# Walking a Three-Helix Minibinder Across a Head-Tail Adaptor Protein

The surface covered here mixes greasy and charged ground. One part is a helix with leucines along it, another is a set of strands with exposed hydrophobic side chains, and the loops between them offer backbone groups and acidic residues. It belongs to a head-tail adaptor protein, one of the proteins that help join head to tail in tailed bacteriophages. The binder is an 81-residue minibinder.

Target sequence: MGREADSASRLLAKNGELVTIQFPGSPSYDPVTGAAAAVQAATSVAANGYPAAYTSANIDGTVIRQNDIRLLLELISPRPIRGCLAVVDGVTYQVLDVQAIRKEAADVMFICQIRAS

Starting binder sequence: SSPEAERLFREVMRLIRETGIAPLSGRSEAAAVRRKIEAGFAAGLSREEILRLLVEKYRRRIERFRNSDEITAAILREALR

In the starting model, the binder's third helix did most of the work. Its Phe65 sat against the target's Pro51, Ala52, Ala53 and Ile69, while Ile75 and Leu76 covered a greasy area that included the target's Leu11 and Met109. Around this core, the binder's Lys36, Lys57 and Arg61 paired with the target's Asp89, and its Arg64 paired with the target's Glu17. The structures and the outcomes below are all computed predictions; none was measured in a laboratory. Each design changed the current lead, meaning the best-ranked version so far.

Design 1. The changes were alanine in place of Phe65, on helix 3, and glutamine in place of Arg81, in the loop at the chain's end. Together they were predicted to impair binding severely, so the starting binder remained the current lead. Phe65 had filled the space beside the target's Pro51, Ala52, Ala53 and Ile69, and the backbone of Arg81 had hydrogen-bonded to the target's Lys103. The new model gave no trustworthy placement for either residue. Alanine is probably too small to replace the phenylalanine, though the pair hides each change's share.

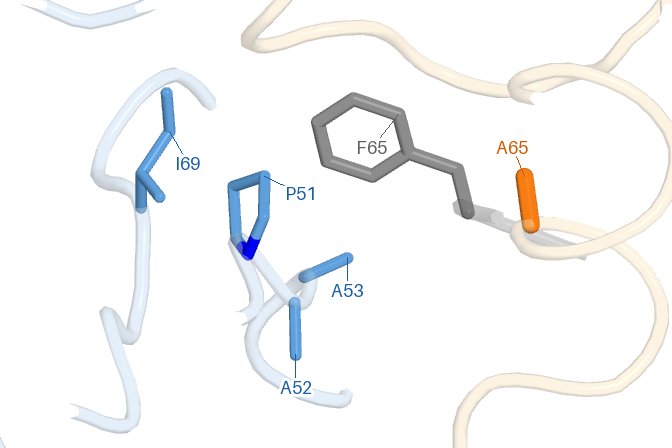
Alanine in place of Phe65, near the target's Pro51, Ala52, Ala53 and Ile69; the old side chain is gray, the new one orange and the target's residues blue. Throughout, dashed lines are the polar contacts of just the one model drawn; the text goes by what most predictions agree on, which may be fewer bonds.

Design 2. The change was proline in place of Glu56, on helix 3. It was predicted to improve binding and became the current lead. Neither residue made a steady contact with the target. Elsewhere, the binder's Glu29 now rested on the target's Tyr93 and Arg64 on Gly16, while Arg61 lost its packing on Asp89. These shifts do not clearly explain the gain.

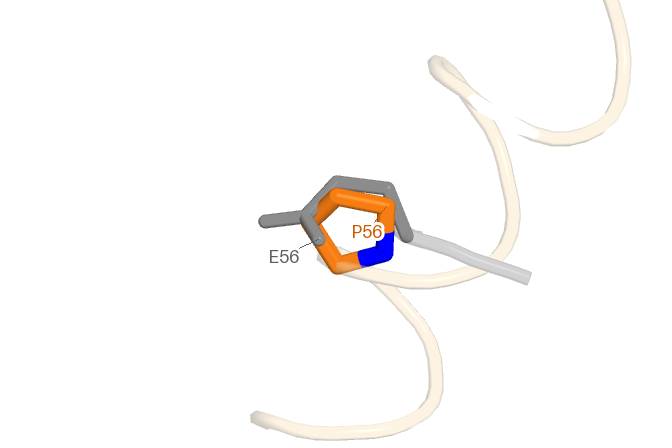
Proline in place of Glu56, with no target residue close enough to be drawn.

Design 3. Proline replaced Ala22, in the loop before helix 2, and glycine replaced Ser68, on helix 3. Computed binding went up, and both changes were carried forward. Position 22 touched the target's Gln66 before and after. Ser68 had packed on the target's Tyr50 and Ala52; glycine, with no side chain beyond a hydrogen, only grazed them and Arg70. The binder's Arg61 regained its packing on Asp89. The gain belongs to the pair, and the contacts do not show which change mattered.

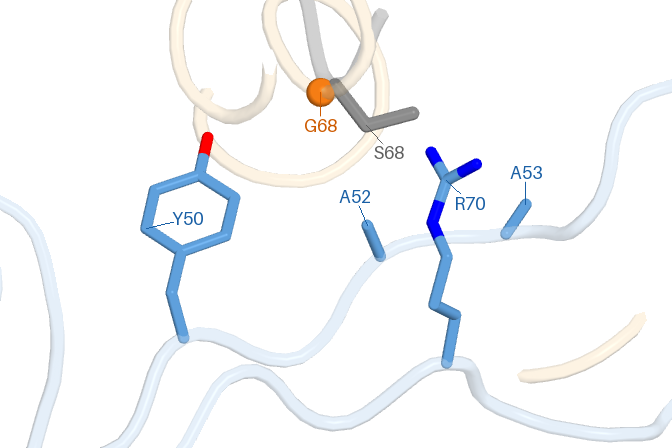
Glycine in place of Ser68, near the target's Tyr50, Ala52, Ala53 and Arg70.

Design 4. Histidine replaced Phe65 and lysine replaced Leu80, both on helix 3. The calculation strongly disfavored this pair, and the current lead stood. Phe65 still lay against Pro51, Ala52, Ala53 and Ile69 of the target, while Leu80 packed on the target's Ile101 and bonded through its backbone to Lys103. Neither replacement was placed reliably. A likely reason is that both put more polar groups where greasy ones had been, but the two effects cannot be separated.

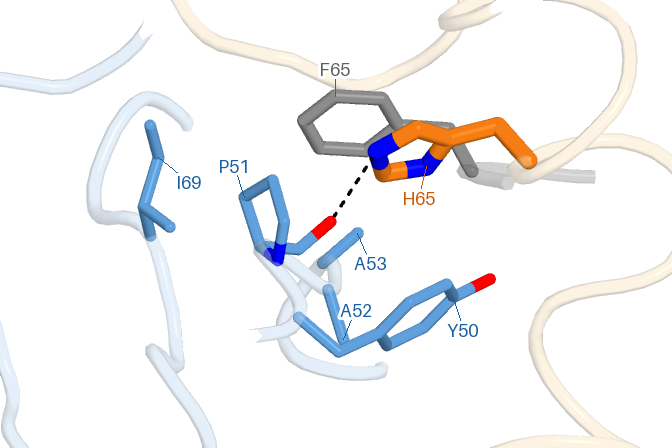
Histidine in place of Phe65, near the target's Tyr50, Pro51, Ala52, Ala53 and Ile69.

Design 5. The single change was tyrosine in place of Phe65. It ranked far worse, so phenylalanine stayed. Tyrosine still packed on the target's Pro51, Ala52 and Ala53 but lost Ile69. The binder's Pro23 gained contact with Ala53, and its Glu29 came off Tyr93. The ring was retained, so the added hydroxyl may have been poorly suited to this greasy spot.

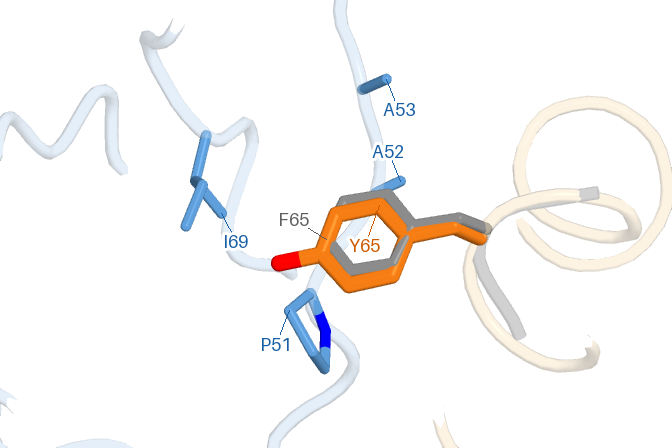
Tyrosine in place of Phe65, near the target's Pro51, Ala52, Ala53 and Ile69.

Design 6. Glutamine replaced Arg35, on helix 2, and glutamate replaced Arg64, on helix 3. The pair was predicted to destabilize the complex badly and was dropped. Arg35's side chain had bonded to the backbone of the target's Gly90. Arg64 had paired with Glu17, reached the backbone of Asn15 and Gly16, and packed on Gly16 and Tyr50, where its own backbone also bonded. Neither new residue had a dependable position. Both changes removed positive charge, and glutamate would probably have been repelled by the target's Glu17.

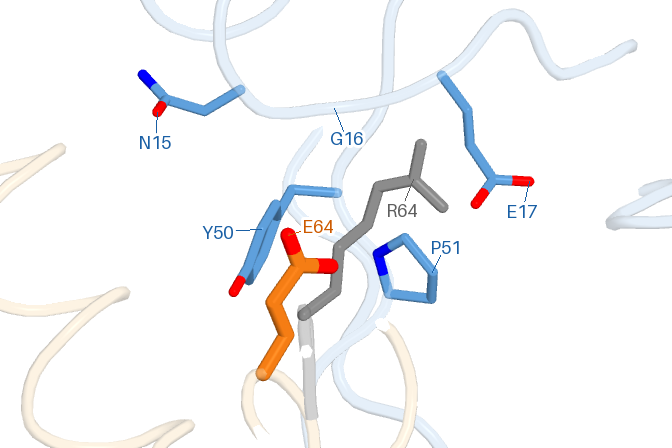
Glutamate in place of Arg64, near the target's Asn15, Gly16, Glu17, Tyr50 and Pro51.

Design 7. Tryptophan replaced Tyr58 and tyrosine replaced Glu78, both on helix 3. This design ranked far worse than the current lead, which was kept. Tyr58 had only brushed the target's Asp89, whereas Glu78 had packed on Leu11. The model settled on no clear position for either aromatic newcomer. Their extra bulk may have been hard to fit, but the pair does not show where the trouble lay.

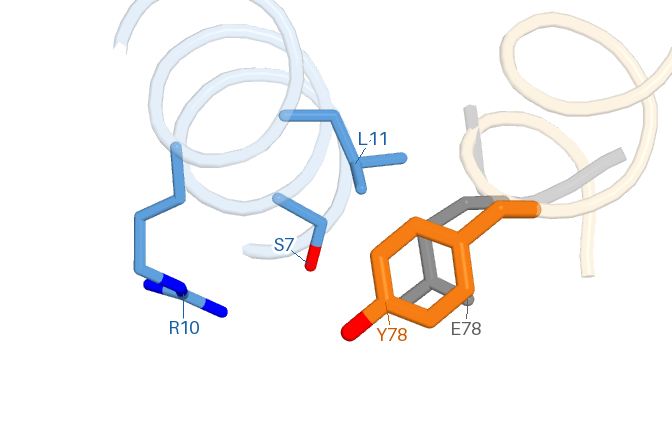
Tyrosine in place of Glu78, near the target's Ser7, Arg10 and Leu11.

Design 8. Leucine replaced both Ile71 and Thr72, neighbors on helix 3. Computed binding went down sharply, and neither change was kept. Ile71 had packed on the target's Asn15 and Tyr50, and Thr72 on its Leu72. Those contacts could no longer be placed with confidence. Leucine is as greasy as isoleucine but differently shaped, and it is larger than threonine, so a poor fit is plausible at either position.

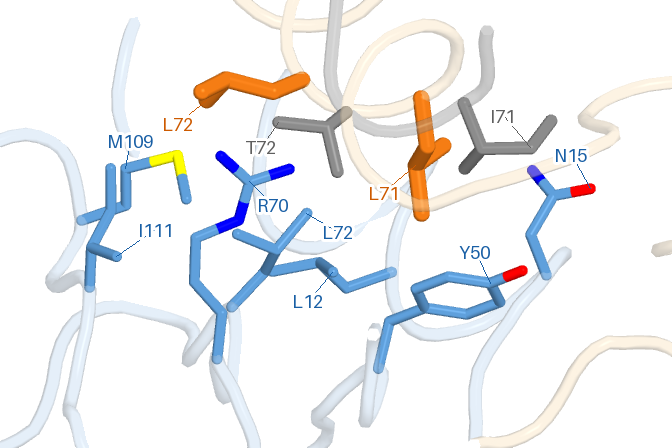
Leucine in place of Ile71 and Thr72, near the target's Leu12, Asn15, Tyr50, Arg70, Leu72, Met109 and Ile111.

Design 9. Arginine replaced Tyr58 and isoleucine replaced Phe65. The calculation again came down heavily against the pair, leaving the current lead in place. Tyr58 made only a glancing contact with the target's Asp89; Phe65 held its usual place against Pro51, Ala52, Ala53 and Ile69. The replacements had no reliable pose. Isoleucine is greasy but lacks an aromatic ring, which may have cost contact, although arginine's part is unknown.

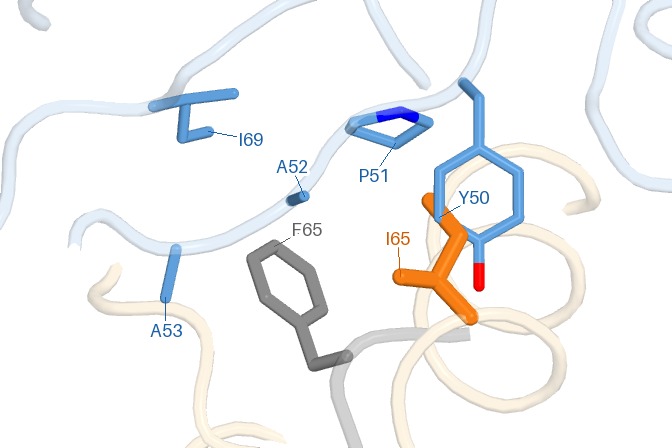
Isoleucine in place of Phe65, laid onto the earlier design's pose, near the target's Tyr50, Pro51, Ala52, Ala53 and Ile69.

Design 10. Methionine replaced Glu29, on helix 2, and threonine replaced Glu78, on helix 3. Together they were predicted to impair binding by a wide margin, so both glutamates remained. Glu29 had hydrogen-bonded to and packed on the target's Tyr93, while Glu78 had packed on Leu11. Neither set of contacts survived in a believable form. Methionine cannot offer glutamate's charged group to the tyrosine, which may be part of the cost.

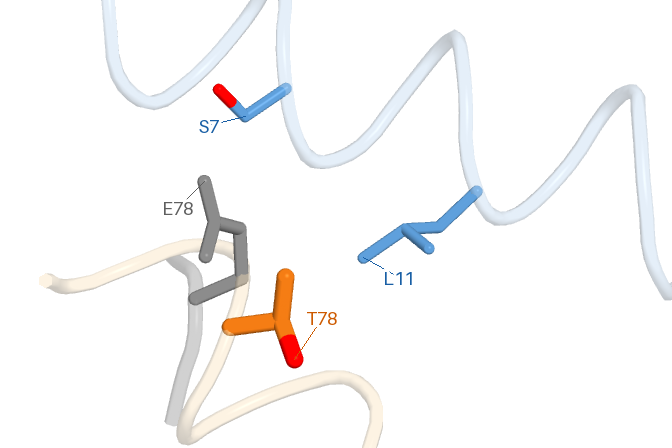
Threonine in place of Glu78, near the target's Ser7 and Leu11.

Design 11. Lysine replaced Arg64 and serine replaced Thr72. The design ranked worse, and the current lead was unchanged. Lysine kept a side-chain bond to the backbone of the target's Asn15, along with the backbone bond to Tyr50 and packing there, but lost the links to Gly16 and Glu17. Serine still packed on the target's Leu72. Two small gains, Ser28 bonding to the backbone of Ser117 and Glu29 packing on Val91, did not offset the decline. Lysine has fewer hydrogen-bonding groups than arginine, which may explain part of it.

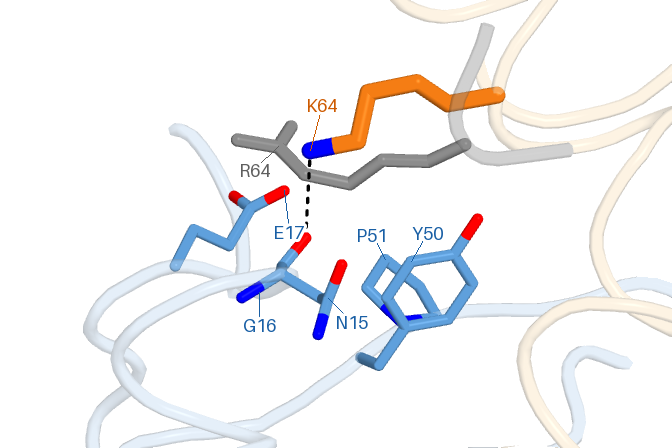
Lysine in place of Arg64, near the target's Asn15, Gly16, Glu17, Tyr50 and Pro51.

Design 12. Isoleucine replaced Lys57 and aspartate replaced Asn67, both on helix 3. The pair was predicted to destabilize the complex severely and went no further. Lys57 had formed a salt bridge with the target's Asp89; Asn67 had lain loosely beside Tyr50. Neither replacement could be positioned with confidence. Isoleucine has no charge with which to answer Asp89, a probable loss, though aspartate may have contributed.

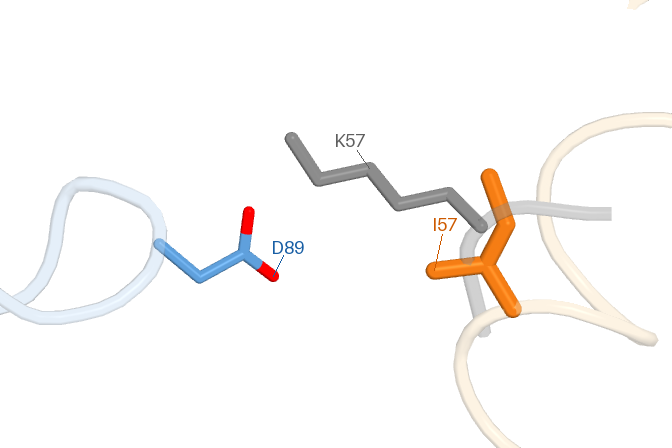
Isoleucine in place of Lys57, near the target's Asp89.

Design 13. The only change was alanine in place of Leu76, on helix 3. Computed binding fell steeply, and leucine was retained. Leu76 had packed on the target's Ile101 and Met109, and alanine had no dependable place there. The smaller side chain probably left that greasy surface poorly covered.

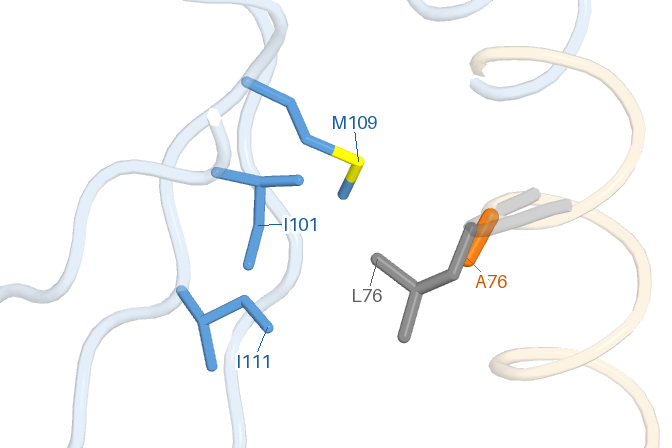
Alanine in place of Leu76, near the target's Ile101, Met109 and Ile111.

Design 14. Alanine replaced Pro23, in the loop before helix 2, and histidine replaced Lys57, on helix 3. The pair was favored by the calculation and became the current lead. Alanine kept contact with the target's Asn67 but gave up Ile69. Histidine exchanged lysine's salt bridge with Asp89 for a hydrogen bond. Phe65 gained a backbone-to-backbone bond with the target's Ala53, while Glu29 lost its packing on Tyr93 and Leu76 its packing on Met109. That mixed balance does not identify the source of the gain.

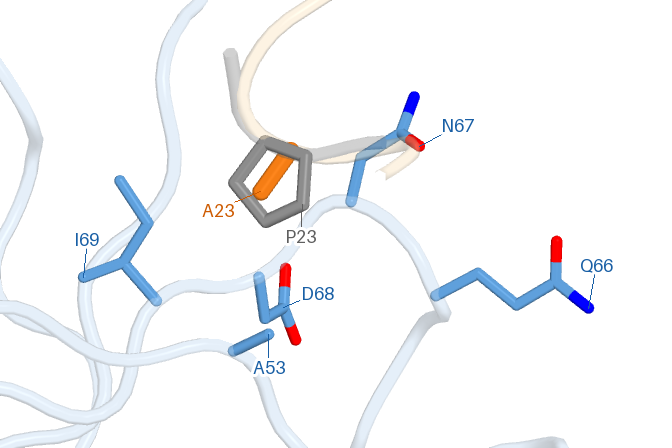
Alanine in place of Pro23, near the target's Ala53, Gln66, Asn67, Asp68 and Ile69.

Design 15. The change was valine in place of Thr72. It was predicted to impair binding, and threonine stayed. Valine packed more firmly on the target's Arg70 and Leu72 than threonine had, and the binder's Ile75 also gained Leu72. However, the backbone bond between Phe65 and the target's Ala53 disappeared. The local contacts alone would not have foretold the drop.

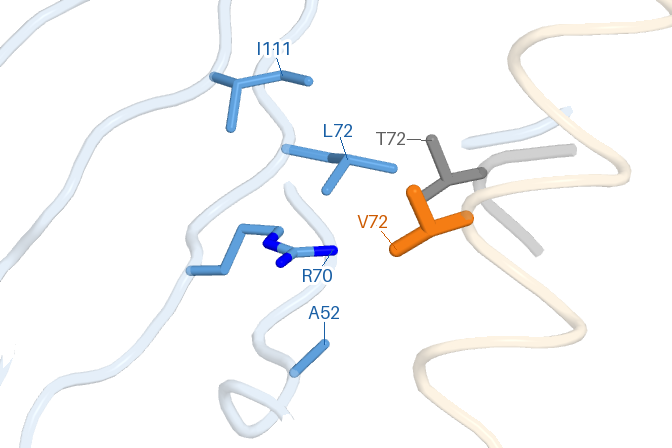
Valine in place of Thr72, near the target's Ala52, Arg70, Leu72 and Ile111.

Design 16. Glutamate replaced Arg64, this time on its own. It ranked worse, and the current lead held. The backbone bond to the target's Tyr50 survived, with packing on Tyr50 and Pro51, but the salt bridge with Glu17 gave way to two negative charges close together. Phe65 also lost its backbone bond with Ala53. Repulsion between the like charges is the likeliest reason.

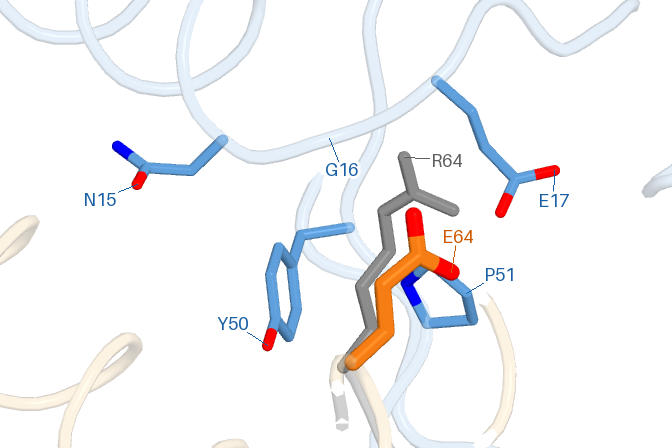
Glutamate in place of Arg64, near the target's Asn15, Gly16, Glu17, Tyr50 and Pro51.

Design 17. Phenylalanine replaced Tyr58 and asparagine replaced Arg81. Predicted binding was essentially unchanged, so the current lead was not replaced. Position 58 still only skimmed the target's Asp89. Arg81's backbone bonds to Arg3 and Lys103 were reduced to a faint touch on Lys103. Glu29 regained Tyr93, while Ala79 lost Ala8 and Leu80 lost Val108. Gains and losses may simply have balanced.

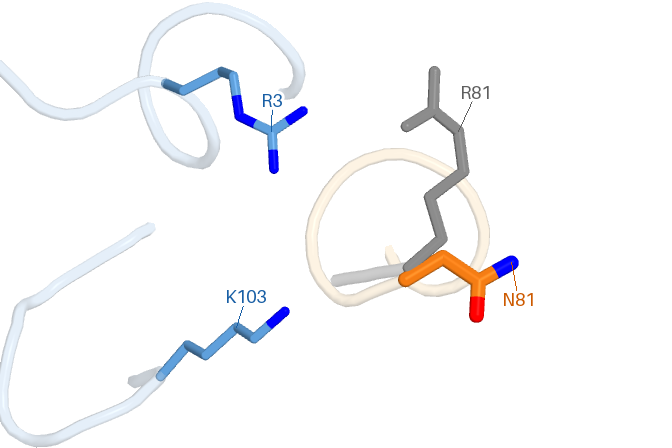
Asparagine in place of Arg81, near the target's Arg3 and Lys103.

Design 18. Proline replaced Ala23 and leucine replaced Phe65. This pair was disfavored by the calculation and was not carried forward. Proline recovered contact with the target's Ile69, but leucine at position 65 lost it, keeping Pro51, Ala52, Ala53 and the backbone bond. Glu29 gained Val91, and Arg64 lost its packing on Gly16. Leucine's lack of an aromatic ring may have mattered, though the proline cannot be excluded.

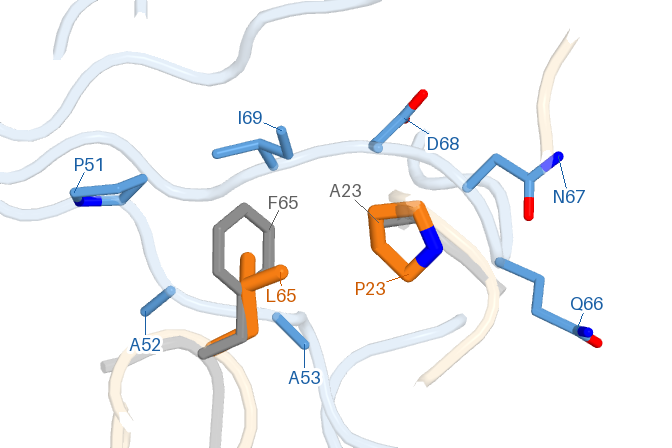
Leucine in place of Phe65 and proline in place of Ala23, near the target's Pro51, Ala52, Ala53, Gln66, Asn67, Asp68 and Ile69.

The best design overall was therefore Design 14, which ranked far better than the starting binder. It carried Pro22, Ala23, Pro56, His57 and Gly68.

Final binder sequence: SSPEAERLFREVMRLIRETGIPALSGRSEAAAVRRKIEAGFAAGLSREEILRLLVPHYRRRIERFRNGDEITAAILREALR

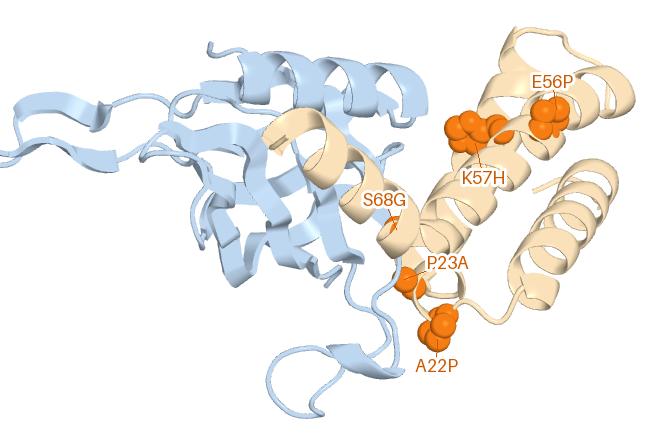
The whole final complex, with the target pale blue, the binder pale orange and the side chains that differ from the start shown as orange spheres.

What this target wants from a binder, as far as the predictions go, is a greasy helix face framed by well-placed charge. Position 65 favored phenylalanine: tyrosine alone fell far behind, and alanine, histidine, isoleucine and leucine all ranked worse in company with other changes. Position 76 favored a large greasy side chain, since alanine alone was costly. Isoleucine at 71 and leucine at 80 also lined the interface, but their replacements were tested only in pairs.

Near the target's Glu17, the predictions favored arginine at position 64. Glutamate alone was worse, and lysine was worse alongside another change. Near Asp89, position 57 seemed to need a side chain able to bond with the acid: histidine appeared in a favored pair, isoleucine in a strongly disfavored one. Arg35, Lys36 and Arg61 added further polar contacts around Asp89 and Gly90.

Threonine was the safest choice at position 72, where even better-packed valine ranked worse. Glu78 is also worth keeping, with the caution that both of its replacements came with partners. Proline at 56 helped by itself for reasons the contacts do not reveal; the benefits of Pro22 with Gly68, and of Ala23 with His57, belong to those pairs. Above all, the predictions advise against shrinking the greasy core, adding polar groups at position 65, or placing negative charge beside Glu17.